The target is a cyclic nucleotide-binding domain-containing protein from Alphaproteobacteria.

Target sequence: MSAAFERRTFAPGELIFKEGDPGDSLYVVESGRVRIWRGDVEHPTVIGRVETSGIFGEMAIFDRKPRMAHASAEMESVLMRMPASVLREGLYGADPLLRQLVQLLIDNIRTMARRLDELEAKLGGE

Starting minibinder sequence: HPRVPTKAEFVSLYEFWAAIEQGKLDRLQRLIRRVARRHGAGSPQVRELRRAERRFKREMRAQYRWYLRVLAGY

This is the structural model for those sequences.
């Protein structure tokens, strides 16, 4: 059976990728939490955190530049890893059904959590 | 030379999208619980969040129906 993505489990503290690695895949956090950071282990600069439903590494769809930061699991995490080529092939394939599915995925990448961030800022405080 | 996805590829891509959407719903539901603790379950703030939750669920159902329609063609 050919699947478009693979699931991986990461232990607390486990590195998912490091700064400088080839940026050829993206990830969705199915469960857990991922820390995005730069610097060394002794002096990390935390850039952000990615929680359930969050996407990271998505720049691989648009360019193939090396990873700009490290990603590591802050707790036991299950991630879905998708090669960026799968999404790019869908965009440039002529098949309407594959293109539609890829467009749905890209819409989520561009808009995921933004609306929730707005609601949380407006109503949640904290 | 269009490439038609295999059934397995189509299912996998939909599963990837569905996980993203379920995560958004989960996050919204956690926000609703926090706001309800602070303002009360019947507050205007919770009512606004419940409206957003209903909208998300409608969108997810519409996409699931589309998915089933495409899947039926395999």
């Amino acid at each position: 059976m050919s699947a478009a993505f693979e699931r991986r489990t990461f232990a607390p503290g486990e590195l998912i990728f490091k700064e400088g690695d080839p940026g050829d895949s993206l990830y969705v956090v199915e469960s857990g939490r991922v820390r995005i950071w730069r610097g060394d282990v002794e002096h990390p600069t935390v850039i952000g955190r990615v929680e359930t439903s969050g996407i990271f590494g998505e720049m691989a769809i648009f360019d193939r530049k090396p990873r700009m930061a490290h990603a590591s699991a802050e707790m036991e995490s299950v991630l879905m890893r998708m090669p960026a080529s799968v999404l790019r092939e869908g965009l440039y394939g002529a098949d309407p059904l594959l293109r539609q599915l890829v467009q749905l995925l890209i819409d989520n990448i561009r808009t995921m959590a933004r609306r929730l961030d707005e609601l949380e800022a407006k109503l949640g405080g904290e | 030379h269009p490439r038609v996805p295999t059934k397995a590829e189509f299912v996998s891509l939909y599963e990837f999208w569905a996980a993203i959407e379920q995560g958004k719903l989960d996050r919204l539901q956690r926000l609703i619980r926090r706001v309800a603790r602070r303002h009360g379950a019947g507050s205007p703030q919770v009512r606004e969040l419940r409206r957003a939750e209903r909208r998300f669920k409608r969108e997810m159902r519409a996409q699931y129906r589309w998915y089933l329609r495409v899947l039926a063609g395999y």

All structures and effects on binding described here are computed predictions, not measurements.

The first variant carries p.Phe16Ala, and its predicted binding is weaker than that of the running best, the starting design. The substitution cuts an aromatic side chain in binder helix 1 back to a methyl group. Neither design is placed reliably on the target, so the loss cannot be traced to a particular contact.

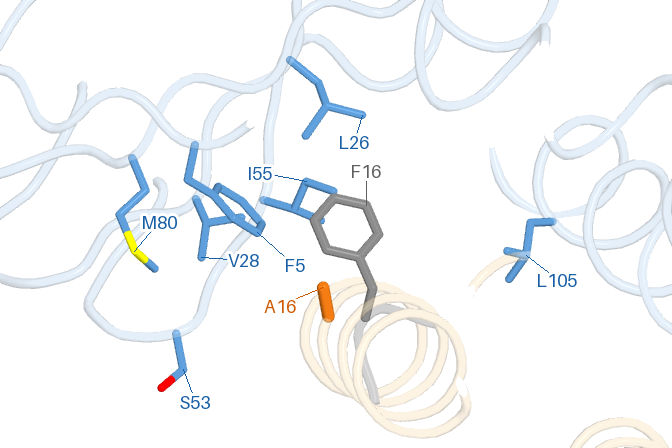
Close-up of p.Phe16Ala, with the old side chain in gray, the new one in orange, and target residues including Phe5, Leu26, Val28 and Met80 in blue. Dashes in these pictures mark polar contacts in a single prediction; the text goes by what most predictions agree on, which may be fewer bonds.

The substitution p.Glu48Ser is predicted to reduce affinity. It removes a negative charge from binder helix 2 and leaves a much shorter polar side chain. The binder's placement is uncertain before and after, which leaves the cause open.

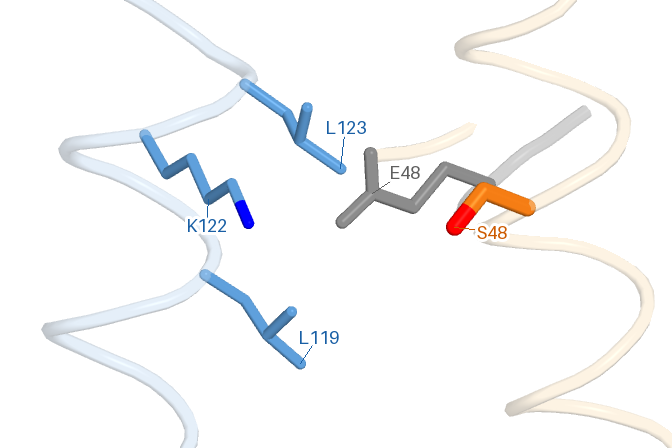
The p.Glu48Ser site with target Leu119, Lys122 and Leu123.

The sequence containing p.Pro5Arg is modelled to bind about as tightly as the running best. A rigid residue in the binder's N-terminal loop becomes flexible and positively charged, and there is still no dependable docking arrangement.

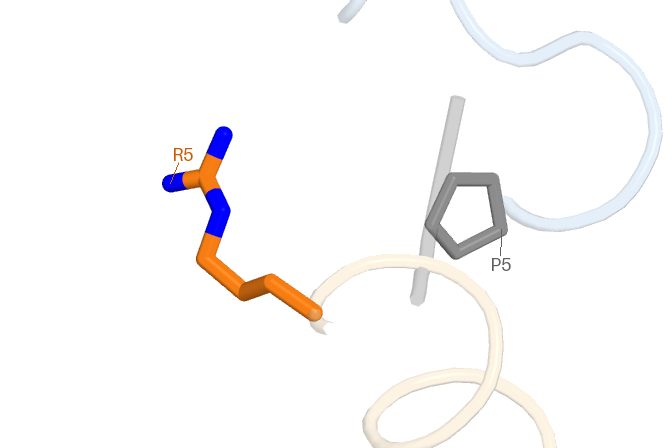
Close-up of p.Pro5Arg, with the old binder laid onto the new pose and no target residue near enough to draw.

For p.Leu13Arg + p.Arg27Val, predicted binding moves downward. Binder helix 1 trades a hydrophobic side chain for a charged one at position 13 and does the reverse at position 27. The two effects cannot be separated, and neither complex is certain enough to interpret.

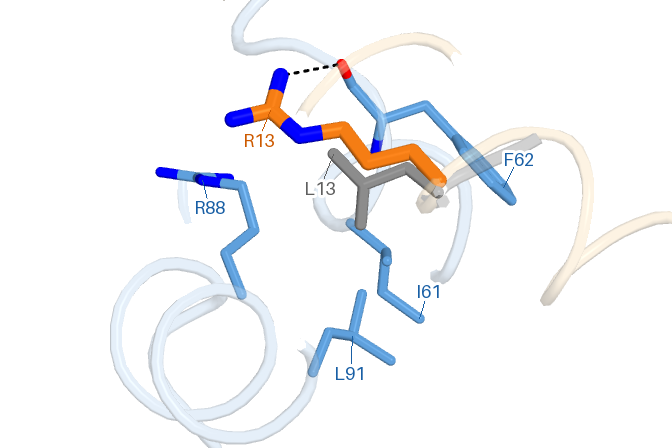
Close-up of p.Leu13Arg, with the old binder laid onto the new pose, beside target Ile61, Phe62, Arg88 and Leu91.

Benchmarked against the running best, p.Phe16Tyr ranks lower for predicted binding. Tyrosine keeps the ring in helix 1 and adds a hydroxyl. No trustworthy contacts are available, but since alanine also loses, binder position 16 may prefer a side chain that is both large and wholly nonpolar.

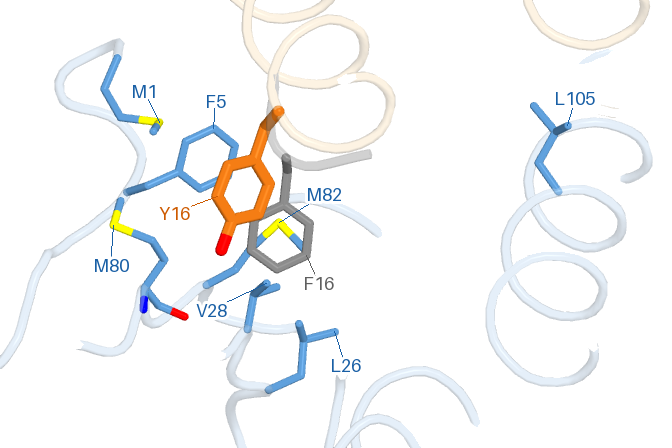
The p.Phe16Tyr site among target residues including Phe5, Leu26, Val28, Met80 and Met82.

As far as predicted binding goes, p.Leu31Asn is detrimental. Asparagine is more polar than leucine and less comfortable in a helix. Either property could matter in binder helix 1, though the docking is too uncertain to tell.

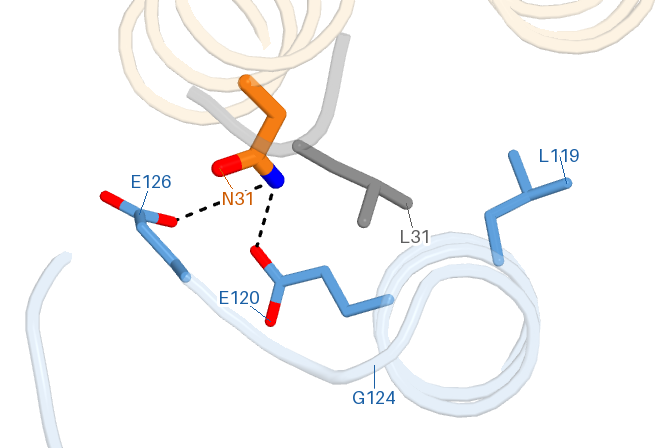
The p.Leu31Asn site with target Leu119, Glu120, Gly124 and Glu126.

With p.Arg27Pro, computed binding is weaker than that of the running best. Proline removes a positive charge and a backbone hydrogen-bond donor from binder helix 1, which it may distort. This is an inference from general chemistry, as neither design settles convincingly on the target.

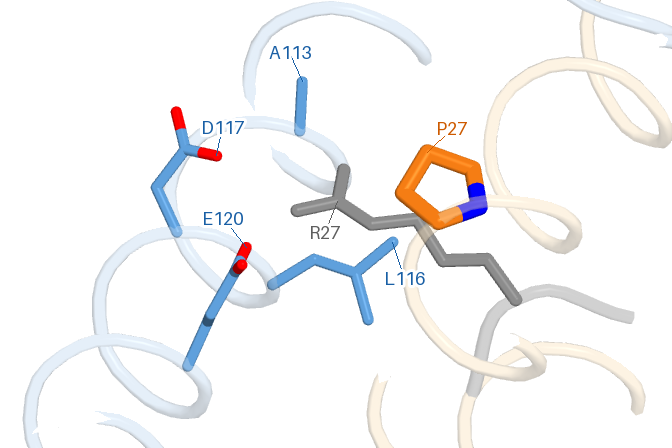
The p.Arg27Pro site with target Ala113, Leu116, Asp117 and Glu120.

The substitution p.Trp17Ala is predicted to enhance affinity. With tryptophan at this helix 1 position the binder has no well-defined placement. With alanine it gains one, in which binder Ala17 rests against target Leu105. A plausible reading is that the bulky indole obstructs the approach to the target helix, whereas a methyl group lets the surfaces meet. This variant becomes the running best.

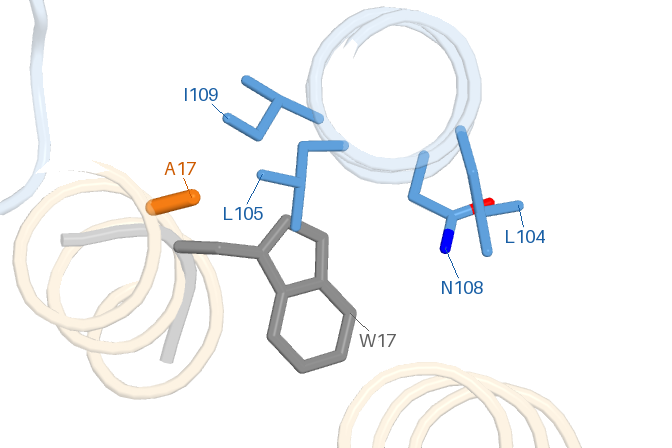
The p.Trp17Ala site with target Leu104, Leu105, Asn108 and Ile109.

The sequence containing p.Lys24Thr + p.Phe56Leu is expected to bind more loosely. In the running best, binder Lys24 in helix 1 lies against target Met112, Ala113 and Leu116, while binder Phe56 in helix 2 meets target Met112 and Arg115. With both shortened, the placement becomes unreliable again. The pair may hold the target helix from both sides, but neither substitution can be blamed alone.

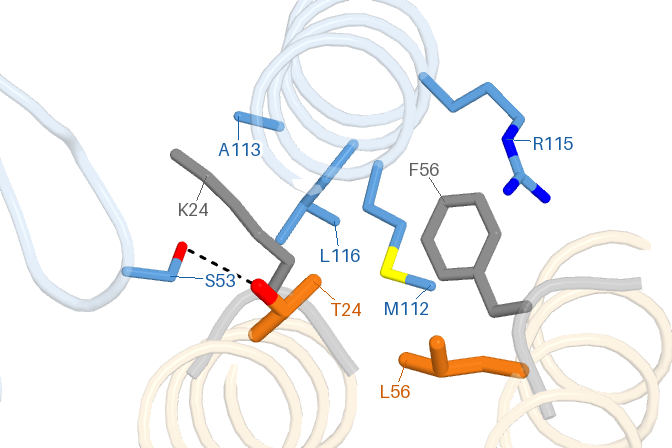
Close-up of p.Lys24Thr + p.Phe56Leu with target Ser53, Met112, Ala113, Arg115 and Leu116.

For p.Glu59Leu, the direction of predicted binding is upward. Glu59 in binder helix 2 has no consistent partner, whereas leucine packs against target Asn108, with a backbone hydrogen bond as well. Elsewhere, binder Leu13, Tyr14 and Met60 gain packing with target Met82, Leu105 and Met112, respectively. Binder Ser12 loses its hydrogen bond to the backbone of target Ala4, and binder Arg34 loses its salt bridge with target Glu120. Replacing an unpaired charge with a nonpolar side chain seems to improve the overall fit, and the substitution is carried forward.

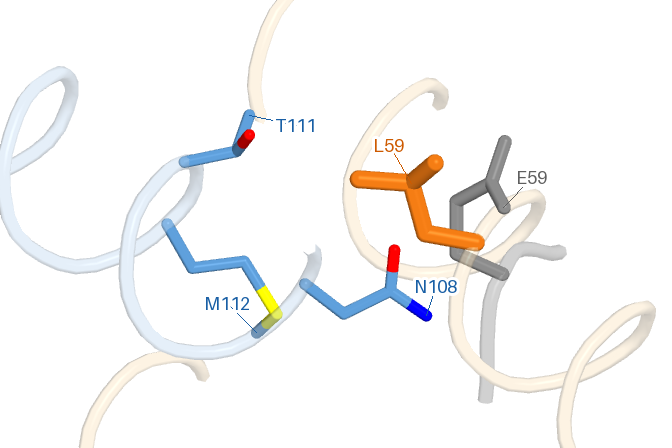
The p.Glu59Leu site with target Asn108, Thr111 and Met112.

Set against the running best, p.Val4Arg + p.Gln63Ser ranks about equally for predicted binding. In the binder's loop, Arg4 forms a salt bridge with target Asp95, where valine has no lasting contact. In binder helix 2, Gln63 packs against target Leu105 and hydrogen-bonds to target Asn108, while Ser63 meets target Leu104 instead. The exchange brings no net benefit, and the pair is not kept.

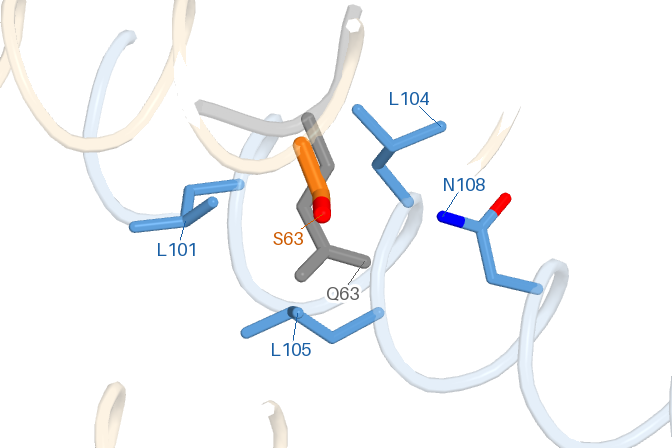
The p.Gln63Ser site of the paired variant with target Leu101, Leu104, Leu105 and Asn108.

In terms of modelled binding, p.Ala19Met + p.Gly23Gln is neutral. Both positions lie in binder helix 1. Ala19 only grazes target Ile55, and methionine finds no stable partner. Binder Gln23, like the glycine it replaces, merely brushes target Ser53. The added length yields no real packing, and the running best stays.

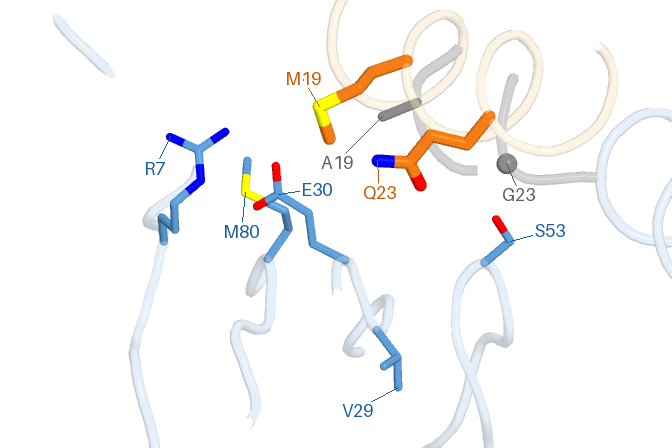
Close-up of p.Ala19Met + p.Gly23Gln with target Arg7, Val29, Glu30, Ser53 and Met80.

The predicted binding of p.Lys24Met + p.Leu59Ile is on par with that of the running best. Binder Met24 keeps the lysine's contacts with target Met112, Ala113 and Leu116 and adds target Ile109. Binder Ile59 lies against target Asn108 and Met112 but lacks the backbone hydrogen bond seen with leucine. The effects may be small or may cancel, and neither substitution is retained.

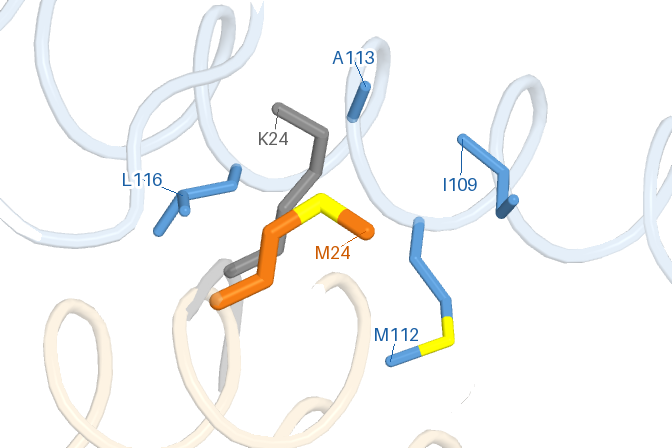
The p.Lys24Met site with target Ile109, Met112, Ala113 and Leu116.

On its own, p.Gln63Ser is computed to be affinity-neutral. The binder side chain again gives up target Leu105 and the hydrogen bond to target Asn108 in favor of target Leu104. As in the variant with p.Val4Arg, binder Glu21 leaves target Ile109 and hydrogen-bonds to target Asn108, which may compensate. The matching outcomes also suggest that the binder's Arg4 salt bridge adds little. The running best is unchanged.

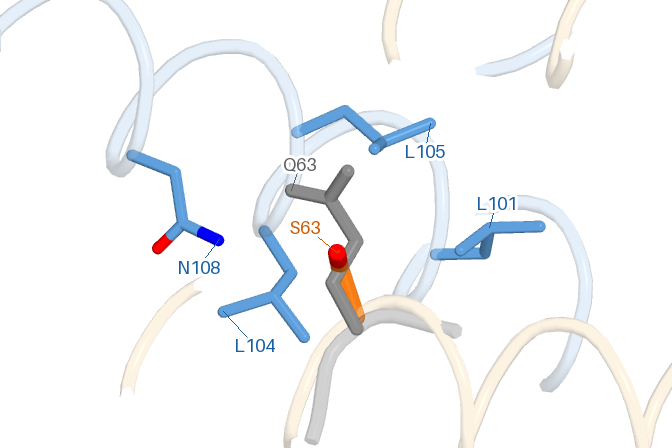
The single substitution p.Gln63Ser with target Leu101, Leu104, Leu105 and Asn108.

The sequence containing p.Gly23Leu + p.Gln63Ser is predicted to bind far more tightly. Where glycine hardly reaches target Ser53, binder Leu23 packs against Glu30 and Ser53 on the target's strands. Binder Ser63 now touches both target Leu104 and Leu105, and binder Leu13 shifts from target Met82 to Val86 and Val102. There are apparent costs: binder Glu9 approaches the like charge of target Glu89, binder Glu21 leaves target Ile109, and binder Arg27 loses its salt bridge with target Asp117.

Since p.Gln63Ser alone is neutral, the gain points to Leu23, possibly in cooperation with the serine. Leucine may fill a gap over the strands that glycine leaves empty and polar glutamine suits poorly. Both substitutions enter the running best.

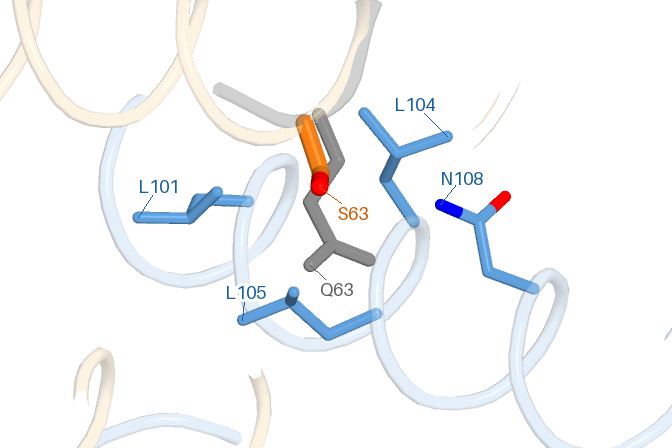
The p.Gln63Ser site in this variant, with target Leu101, Leu104, Leu105 and Asn108.

For p.Arg34Gln, predicted binding moves in neither direction. Arg34 in binder helix 1 only skims target Gly124, and glutamine similarly skims target Gly124 and Gly125. Binder Glu15 loses its packing with target Phe5 at no evident cost. Position 34 looks peripheral, and the arginine stays.

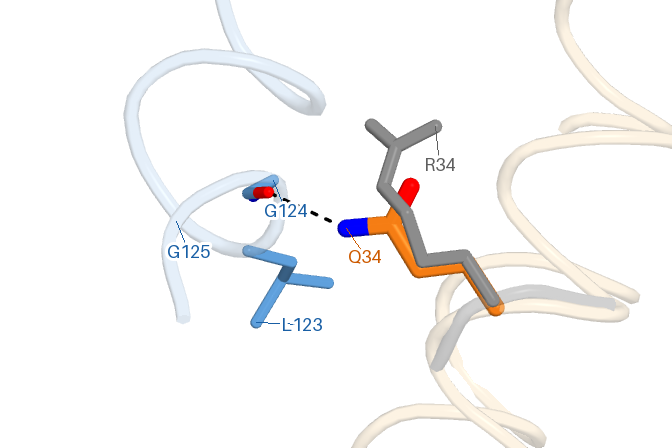
The p.Arg34Gln site with target Leu123, Gly124 and Gly125.

Compared with the running best, p.Lys24Met ranks lower for predicted binding. Binder Lys24 now hydrogen-bonds to both the backbone and side chain of target Ser53. Methionine preserves the packing and adds target Leu116, but cannot donate those bonds. Binder Arg27 regains its salt bridge with target Asp117, while binder Glu15, Ile20 and Arg38 lose contacts with target Phe5, Ile55 and Gly125, respectively. Methionine may be tolerated in the earlier pairing with p.Leu59Ile because the lysine in that background has no such bonds to lose.

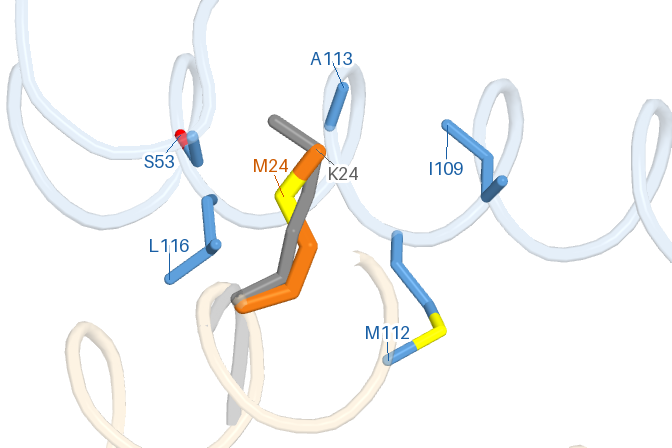
The p.Lys24Met site with target Ser53, Ile109, Met112, Ala113 and Leu116.

As far as computed binding goes, p.Glu15Val + p.Ala17Trp is strongly detrimental. In binder helix 1, Val15 lies against target Phe5 just as glutamate does. Binder Trp17 reaches beyond target Leu105 to Leu87, Ile106 and Ile109, and hydrogen-bonds to the Leu105 backbone. Binder Glu21 regains target Ile109, but binder Leu13 loses target Val102 and binder Ser63 loses target Leu105. Despite its own contacts, the indole may wedge the surfaces apart. That fits the p.Trp17Ala result, although a contribution from the valine cannot be excluded.

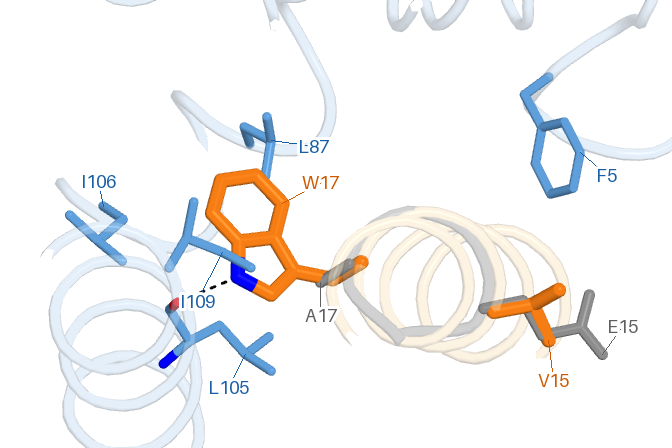
Close-up of p.Glu15Val + p.Ala17Trp with target Phe5, Leu87, Leu105, Ile106 and Ile109.

The best design overall is the start with p.Trp17Ala + p.Gly23Leu + p.Glu59Leu + p.Gln63Ser. It ranks far above the start for predicted binding, and its interface is modelled with confidence.

Final sequence: HPRVPTKAEFVSLYEFAAAIEQLKLDRLQRLIRRVARRHGAGSPQVRELRRAERRFKRLMRASYRWYLRVLAGY

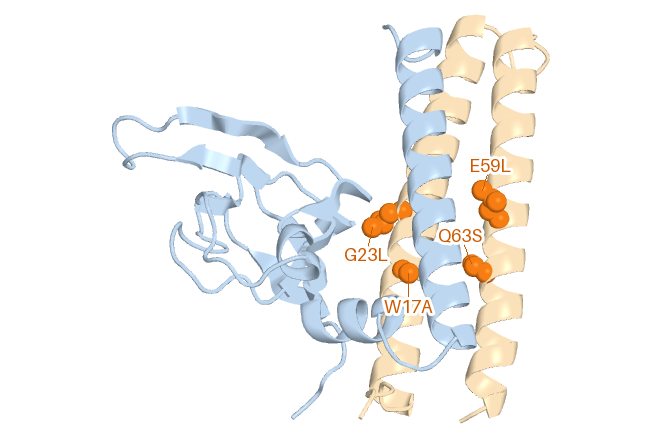
The whole final complex, with the target in pale blue, the binder in pale orange, and side chains that differ from the start as orange spheres.

The predictions favor a binder whose two helices lay nonpolar side chains along the target's helical stretch from Leu97 to Leu123. Binder Phe10, Trp66 and Val70 cover the region around target Leu101, binder Phe56 and Met60 meet target Met112, and binder Leu28, Leu31, Val35 and Leu49 cover target Leu116 to Leu123. Helix 1 also reaches the target's strands through binder Phe16, Ile20 and Leu23. Salt bridges flank this core, joining binder Arg3 to target Glu89, binder Arg27 to target Glu120, and binder Glu48 to target Arg115 and Lys122.

Among the binder positions varied, the predictions favor a small residue at 17, facing target Leu105, and leucine at 23, accompanied by serine at 63. They also favor an aliphatic side chain over glutamate at 59, beside target Asn108, and lysine at 24 where it can hydrogen-bond to target Ser53.

They disfavor tryptophan at binder position 17, as well as alanine or tyrosine at 16, proline at 27, asparagine at 31 and serine at 48. The losses at 16, 27, 31 and 48 agree with the final contacts, though they come from uncertainly placed designs. The substitutions tried at 4, 5, 19 and 34 offer no evident gain. An added contact is not enough in itself: the favored side chains are those that appear to let both binder helices sit closely against the target.